Minibinder variants against a nucleotidyltransferase domain-containing protein

A methionine in a loop just ahead of a helix marked this site on a nucleotidyltransferase domain-containing protein from Actinomycetes, offering both a hydrophobic side chain and a backbone open to hydrogen bonding.

Target sequence: MTSRPMVGVGMPAALHLEAFGREIDAAFGHLPYLVGTAAVGKQWRDVDVRLILPDEEFDTLFPAVDPEQPDGRWGLLCAALSELARQRTGLPVDFQIQRMSVANDRYPGPRLALGIHDRNGQ

Starting minibinder, 65 residues: SKLERYMEFARKIILLFAQHDPVNYPGLEGARVEVTEKDLVITARLFKKGETEPAAIMEWDFDLN

The predicted pose of the binder on its target:
């Protein structure tokens, strides 16, 4: 029986990404996930990281107050956290907060939880 | 050392990943993990009890700088 390697992110960047994941968990109560191409191989351009929230929690944070005007706070927060992750890890992180229903449709493949392995830090 | 730390990270991650995906990785009672390093690549291999072929393999390039 064989299986392909499942991590496209090297070290120490993988450890820094884990630490970023713990920061997100502390702030939002959920670990984010590495998804997409970087979760399954080394041929990637962006490192896709997703904070997947139950739909009710997502809607509480980003209520749709005007159907013709998307929530600008979502866009700004995702951009800001992407920049923070890039500074923390040195990787081209694309961080997004997503509704669980949307994430399940878009990323049915493997997900790698970030921040699970070491609560003690260094 | 950094290398020891990276290898221990690899051991924990592959085991935790498999334990959280029992559909794809059933039967992990008594499983073991081997972690090796060669040519700046750390490889973790997960083996079910008594098996000689890995049920899962993970690789990380690494840099000690």
């Amino acid at each position: 029986m064989t299986s392909r390697p499942m991590v496209g992110v090297g070290m120490p960047a993988a450890l820094h990404l884990e630490a970023f994941g713990r920061e997100i968990d502390a702030a939002f109560g959920h670990l984010p996930y590495l998804v997409g191409t970087a979760a399954v191989g080394k041929q990637w351009r962006d490192v896709d990281v997703r904070l997947i929230l139950p739909d009710e929690e997502f809607d509480t944070l980003f209520p749709a107050v005007d159907p013709e005007q998307p929530d600008g706070r979502w866009g700004l927060l995702c951009a800001a956290l992407s920049e923070l992750a890039r500074q923390r890890t040195g990787l081209p992180v694309d961080f997004q907060i997503q509704r669980m229903s949307v994430a399940n449709d878009r990323y049915p493949g493997p997900r790698l939880a970030l921040g699970i392995h070491d609560r003690n830090g260094q | 050392s950094k290398l020891e730390r990276y290898m221990e990270f690899a051991r924990k991650i592959i085991l935790l990943f498999a334990q959280h995906d029992p559909v794809n990785y059933p039967g992990l009672e008594g499983a073991r993990v081997e972690v090796t390093e060669k040519d700046l690549v750390i490889t973790a291999r997960l083996f079910k009890k008594g098996e000689t072929e890995p049920a899962a393999i993970m690789e990380w390039d690494f840099d000690l700088n």

That methionine was target M11. The binder's first helix lay across it and reached target L15 and H117, while its third strand followed the target's N-terminal stretch. All structures and binding outcomes here were computer predictions, with no measurement behind them. Each round changed the incumbent, the best design up to that point.

Round 1 made P54Y and F62M in the binder's loops, where P54 had grazed target M1 and T2, and F62 target M11. The pair was predicted to be about binding-neutral. Y54 found no lasting contact and M62 stayed at the fringe of target M11, suggesting that neither side chain contributed much. The starting design remained the incumbent.

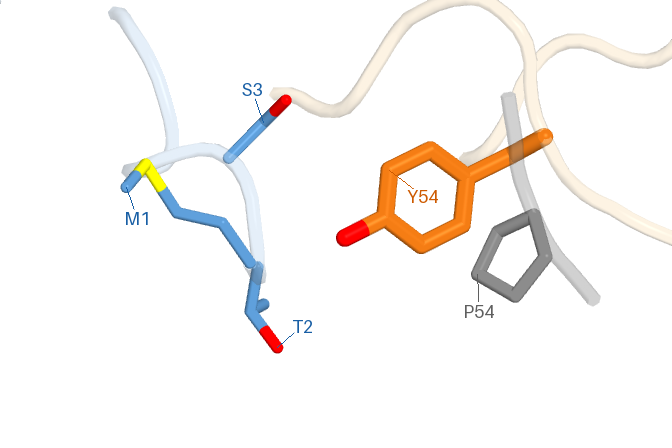
P54Y is shown with the old side chain in gray, the new one in orange, and target M1, T2 and S3 in blue. These views use one predicted model apiece and draw its polar contacts as dashes; the text follows the consensus of the predictions, so the two can differ.

Round 2 combined W60L and D63F. On the third strand, W60 had rested against target V7 and M11, and loop residue D63 had shared a backbone hydrogen bond with that methionine. Carrying both changes, the binder formed a far weaker predicted interaction than the incumbent. It could not be placed reliably, so contacts could not apportion the loss.

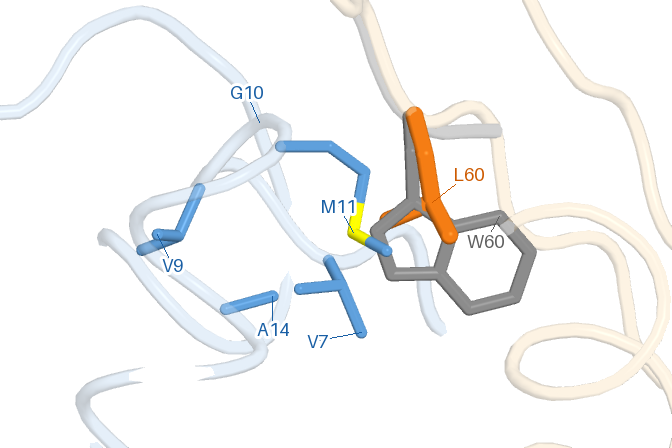
W60L is shown beside target V7, V9 and M11.

Round 3 tried R5H and W60I. Helix residue R5 had touched target L15 and Q122, and W60 target V7 and M11. Changed this way, the binder was expected to bind less strongly. Its placement was again uncertain. An aliphatic side chain may have been a poor substitute for the broad ring at position 60, though neither replacement was tested alone.

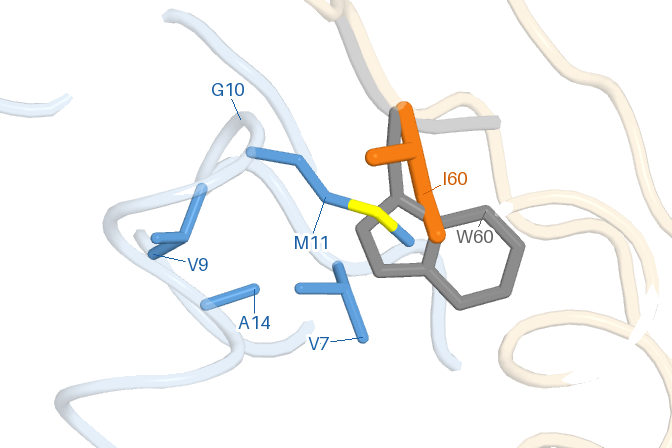
W60I is shown beside target V7, V9 and M11.

Round 4 made I13F and H20N in the first helix, where I13 had met target H117 and H20 had brushed target I116. Following these changes, the binder was predicted to bind more strongly, and it became the incumbent. F13 kept the histidine contact, while N20 had no consistent partner. An aromatic ring plausibly suited the flat histidine better, but the two effects were not separated.

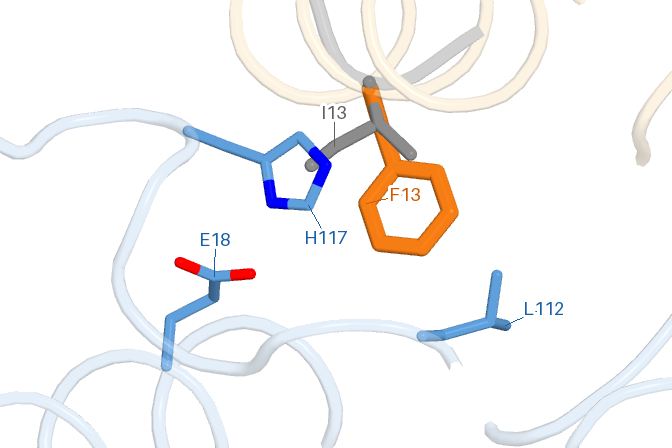
I13F is shown with target E18, L112 and H117.

Round 5 paired F17I in the helix with E59I in the third strand. F17 had lain against target M6 and L112, and E59 had bonded backbone to backbone with target M6. The pair was a predicted loss for binding. I17 only skimmed target L112 and I116, while I59 touched target M6 and bonded to the backbone of target V7. Looser packing at position 17 was a possible cause.

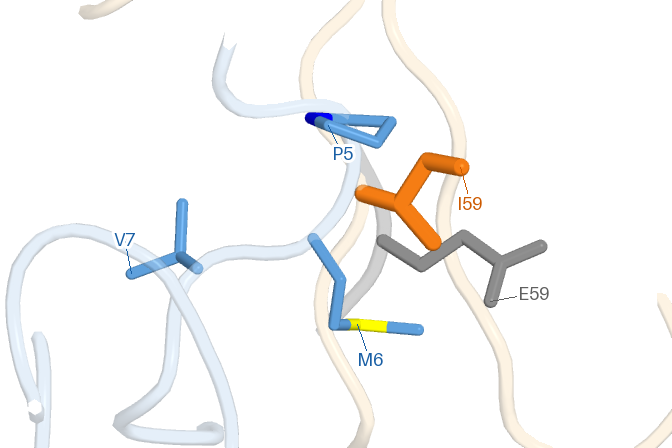
E59I is shown with target P5, M6 and V7.

Round 6 tested L16F, at a helix position that had contacted target I116 and H117. Carrying it, the binder formed a modelled interaction that roughly matched the incumbent's. F16 met the same partners, so the larger ring apparently offered little beyond leucine, which was retained.

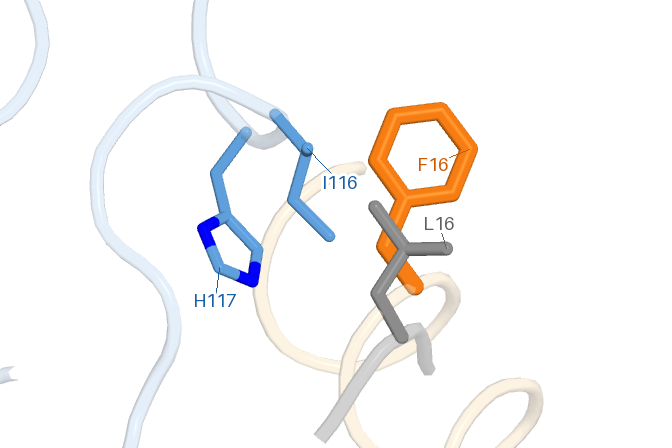
L16F is shown with target I116 and H117.

Round 7 introduced F62R and D63T in the loop after the third strand. F62 had leaned on target M11, and D63 had hydrogen-bonded to its backbone. So changed, the binder was expected to bind less strongly. R62 hardly reached the methionine and T63 lost the bond, suggesting that the loop had loosened its hold.

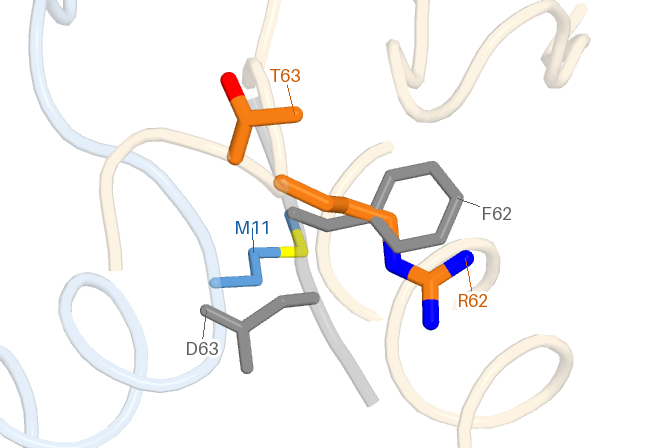
D63T and F62R are shown near target M11, with the old binder laid onto the new pose.

Round 8 made F17N, replacing the helix ring that had rested on target M6 and L112. Following this change, the binder was predicted to bind far more strongly, and it became the incumbent. N17 sat against target L112 and A113 and hydrogen-bonded to the latter's backbone. The amide probably satisfied a polar backbone group in a way that phenylalanine could not.

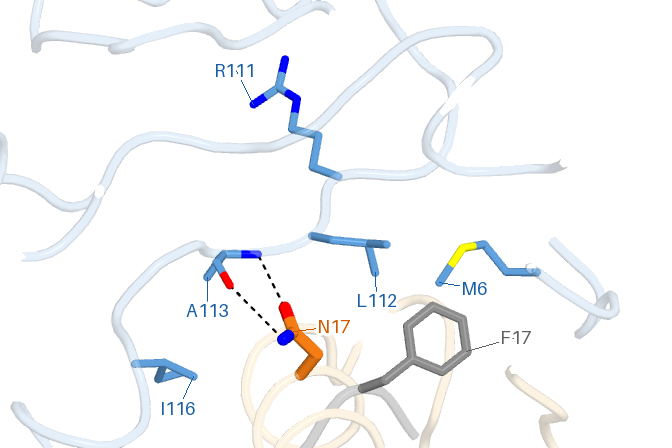
F17N is shown with target M6, L112 and A113.

Round 9 combined F9I and F13Q in the helix. F9 had contacted target M11, A14, L15, E18 and H117, and F13 target L112 and H117, each also making a backbone hydrogen bond to that histidine. The pair was a large predicted loss for binding. No dependable arrangement of the complex emerged, perhaps because removing both rings stripped away much of the helix's packing surface.

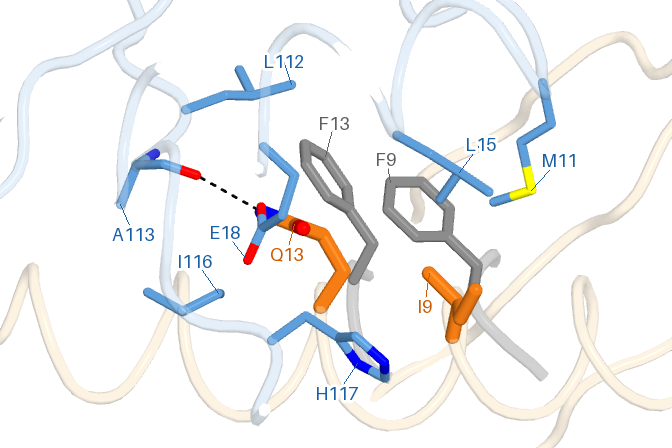
F9I and F13Q are shown with target M11, L15, L112 and H117.

Round 10 applied F9D alone to the ring that had spanned target M11, the target helix and target H117. Carrying it, the binder formed a far weaker computed interaction than the incumbent. D9 managed only contact with target L15 and a hydrogen bond to target H117. A short carboxylate probably left hydrophobic surface uncovered, and may have been repelled by target E18.

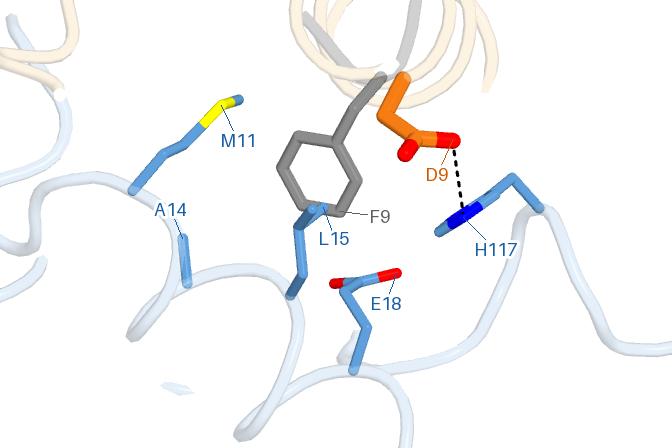
F9D is shown with target M11, A14, L15, E18 and H117.

Round 11 tested W60F, at the strand position that lay against target M11. With this change, the binder was expected to bind about as strongly. F60 touched target V7 and M11, so a smaller aromatic ring seemed sufficient, in contrast to the leucine and isoleucine tried in earlier pairs. The incumbent kept W60.

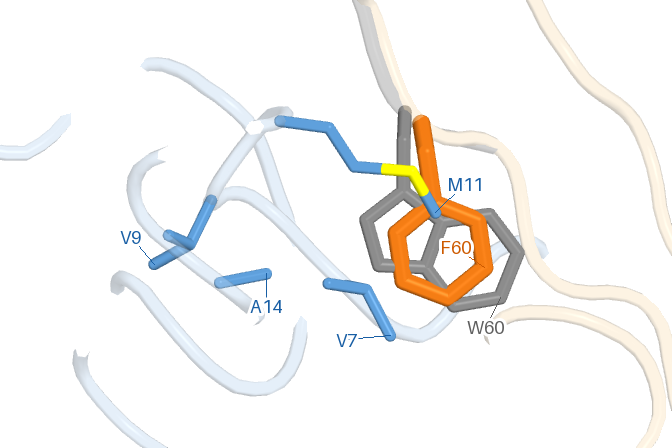
W60F is shown with target V7, V9, M11 and A14.

Round 12 made I57D and D61G in the third strand. I57 had grazed target R4, P5 and M6, while D61 had a backbone hydrogen bond with target M11 and a salt bridge with target K42. Following these changes, the binder was predicted to bind more weakly. G61 kept only the backbone bond, and new salt bridges joined D57 to target R4 and E59 to target K42. These may not have offset the missing aspartate or the flexibility that glycine brings to a strand.

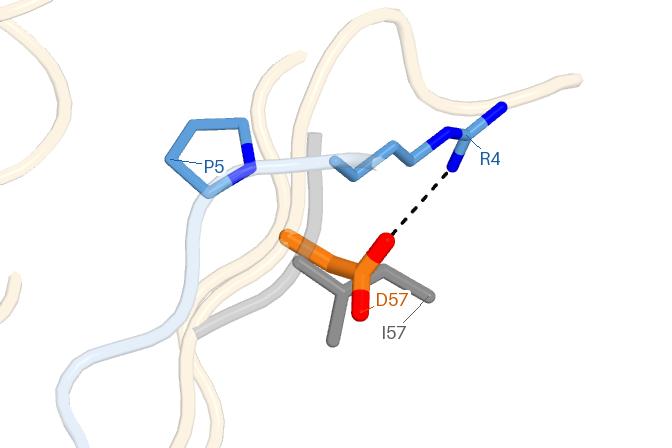
I57D is shown with target R4 and P5.

Round 13 paired R5E with N17Q in the helix. R5 had brushed target L15, and N17 had engaged target L112 and A113. The pair was roughly binding-neutral in the prediction and was not adopted. E5 settled against target L15, and Q17 preserved the asparagine's contacts, including the hydrogen bond to target A113. The amide group seemed to matter more than side-chain length.

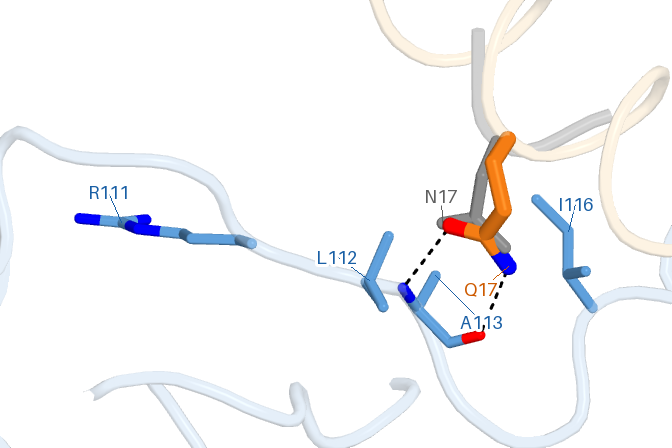
N17Q is shown with target R111, L112, A113 and I116.

Round 14 tried N17I and E59G. N17 had bonded to the backbone of target A113, while strand residue E59 had scarcely met target M6 and V7. Carrying both changes, the binder formed a far weaker predicted interaction than the incumbent. I17 had no stable partner, although G59 made backbone bonds with target P5 and V7. Losing the amide was a likely cause, and glycine may have added to the cost.

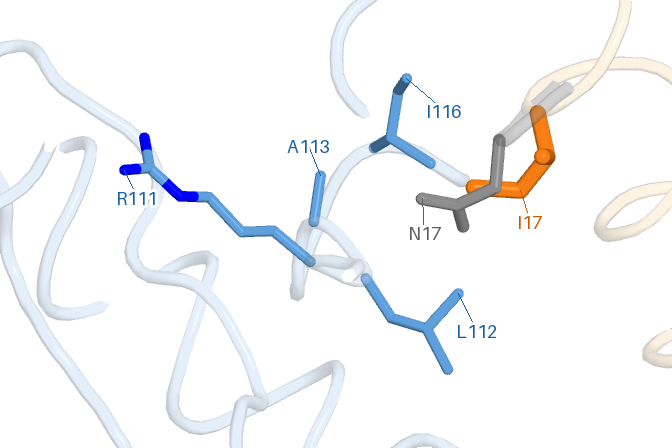
N17I is shown with target R111, L112, A113 and I116.

Round 15 made A10L, at a helix position that had only just reached target M11. So changed, the binder was expected to bind far less strongly. L10 pressed against the methionine, an added contact that did not itself explain the result. The bulkier side chain may have crowded the fit between helix and target.

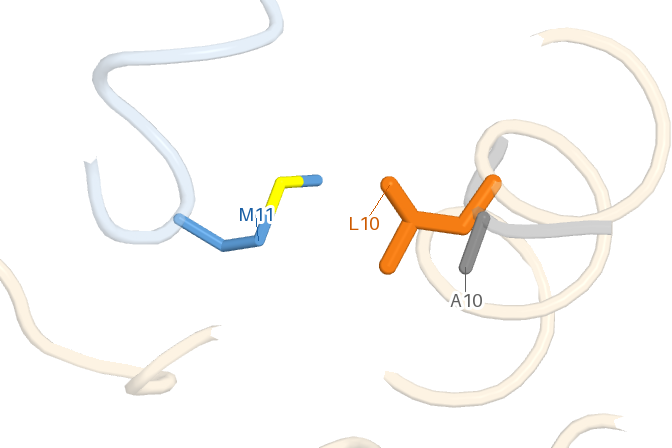
A10L is shown with target M11.

Round 16 combined I57V and D61W in the third strand. I57 had lightly touched target R4, P5 and M6, and D61 had engaged target M11 and K42. Following these changes, the modelled binder bound more weakly. V57 remained marginal, and W61 kept the backbone bond and touched target G10. Binder E59 took up a salt bridge with target K42, while F9 lost its packing against target H117. As in round 12, removing the charge at position 61 may have hurt.

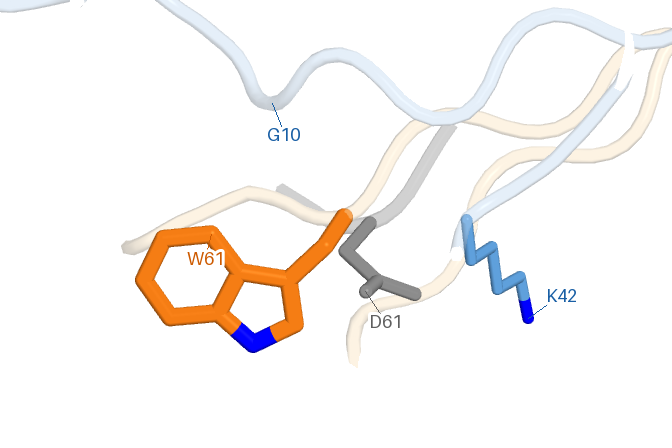
D61W is shown with target G10 and K42.

Round 17 tested Y6W in the helix, where the tyrosine had nestled against target M11, P12 and L15. The change was a large predicted loss for binding. W6 touched the same residues, so the contacts gave no explanation, though the larger indole may have fitted the space poorly.

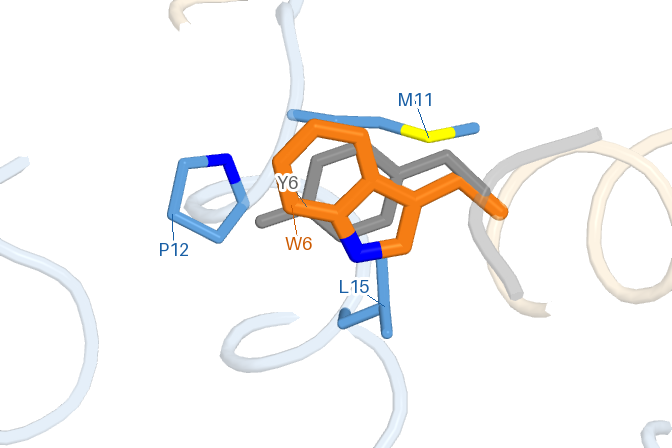
Y6W is shown with target M11, P12 and L15.

Round 18 made A55I in the third strand and F62V in the following loop. A55 had skimmed target S3, and F62 target M11. Carrying both changes, the binder formed a stronger predicted interaction than the incumbent and replaced it. I55 grazed target T2, V62 grazed target M11, and binder I57 gained packing against target S3. These modest contacts explained little, but beta-branched residues favor extended backbones, and either change might have steadied the strand.

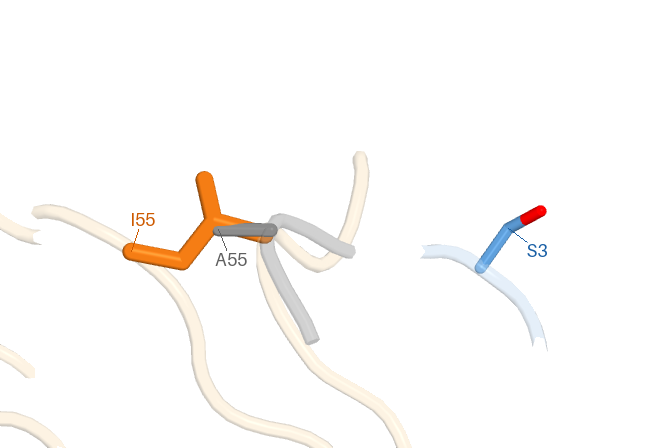
A55I is shown with target S3.

Round 19 tried I55V, at the strand position that had brushed target T2. With this change, the binder was expected to bind about as strongly. V55 had no persistent contact, and binder I57 and M58 lost interactions with target M6 at no evident cost. Either branched residue seemed acceptable, and I55 stayed.

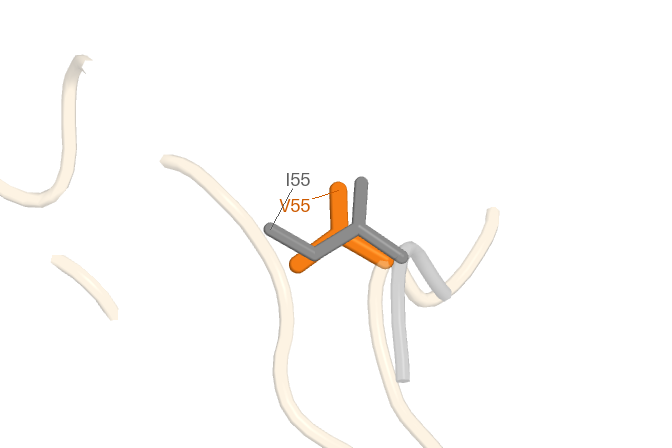
I55V is shown with no target residue near enough to draw.

The best design overall was that of round 18, carrying I13F, F17N, H20N, A55I and F62V. It ranked far above the start in predicted binding, and its interface was modelled with confidence.

Final sequence: SKLERYMEFARKFILLNAQNDPVNYPGLEGARVEVTEKDLVITARLFKKGETEPIAIMEWDVDLN

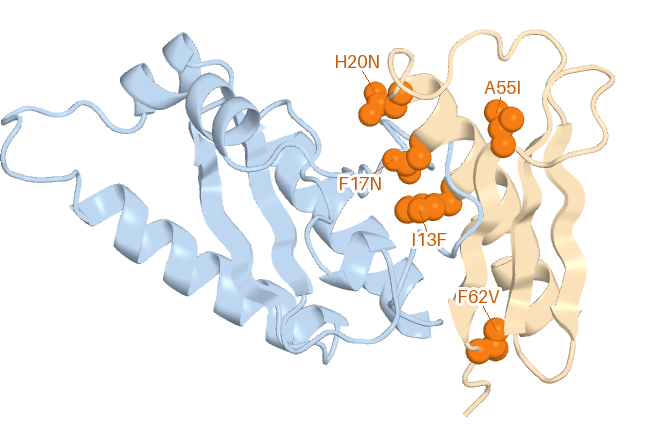
The whole final complex is shown with the target in pale blue, the binder in pale orange, and side chains that differ from the start as orange spheres.

On the first helix, the predictions favored tyrosine at position 6 against target M11, P12 and L15, and phenylalanine at 9 reaching from target M11 to H117. Phenylalanine at 13 also met that histidine, though its benefit was seen only alongside H20N. Position 17 called for an amide, asparagine or apparently glutamine, to hydrogen-bond to the backbone of target A113. Position 10 did better small, while 16 accepted leucine or phenylalanine.

Along the third strand and the following loop, they favored backbone pairing with target M6 and M11, an aromatic ring at position 60 over target V7 and M11, and aspartate at 61 facing target K42. Beta-branched residues at 55 and 62 were favored as a pair. The clearest things to avoid were tryptophan at 6, aspartate at 9 and leucine at 10. Paired changes also cast doubt on isoleucine at 17, aliphatic residues at 60, glycine in the strand and replacement of binder D63.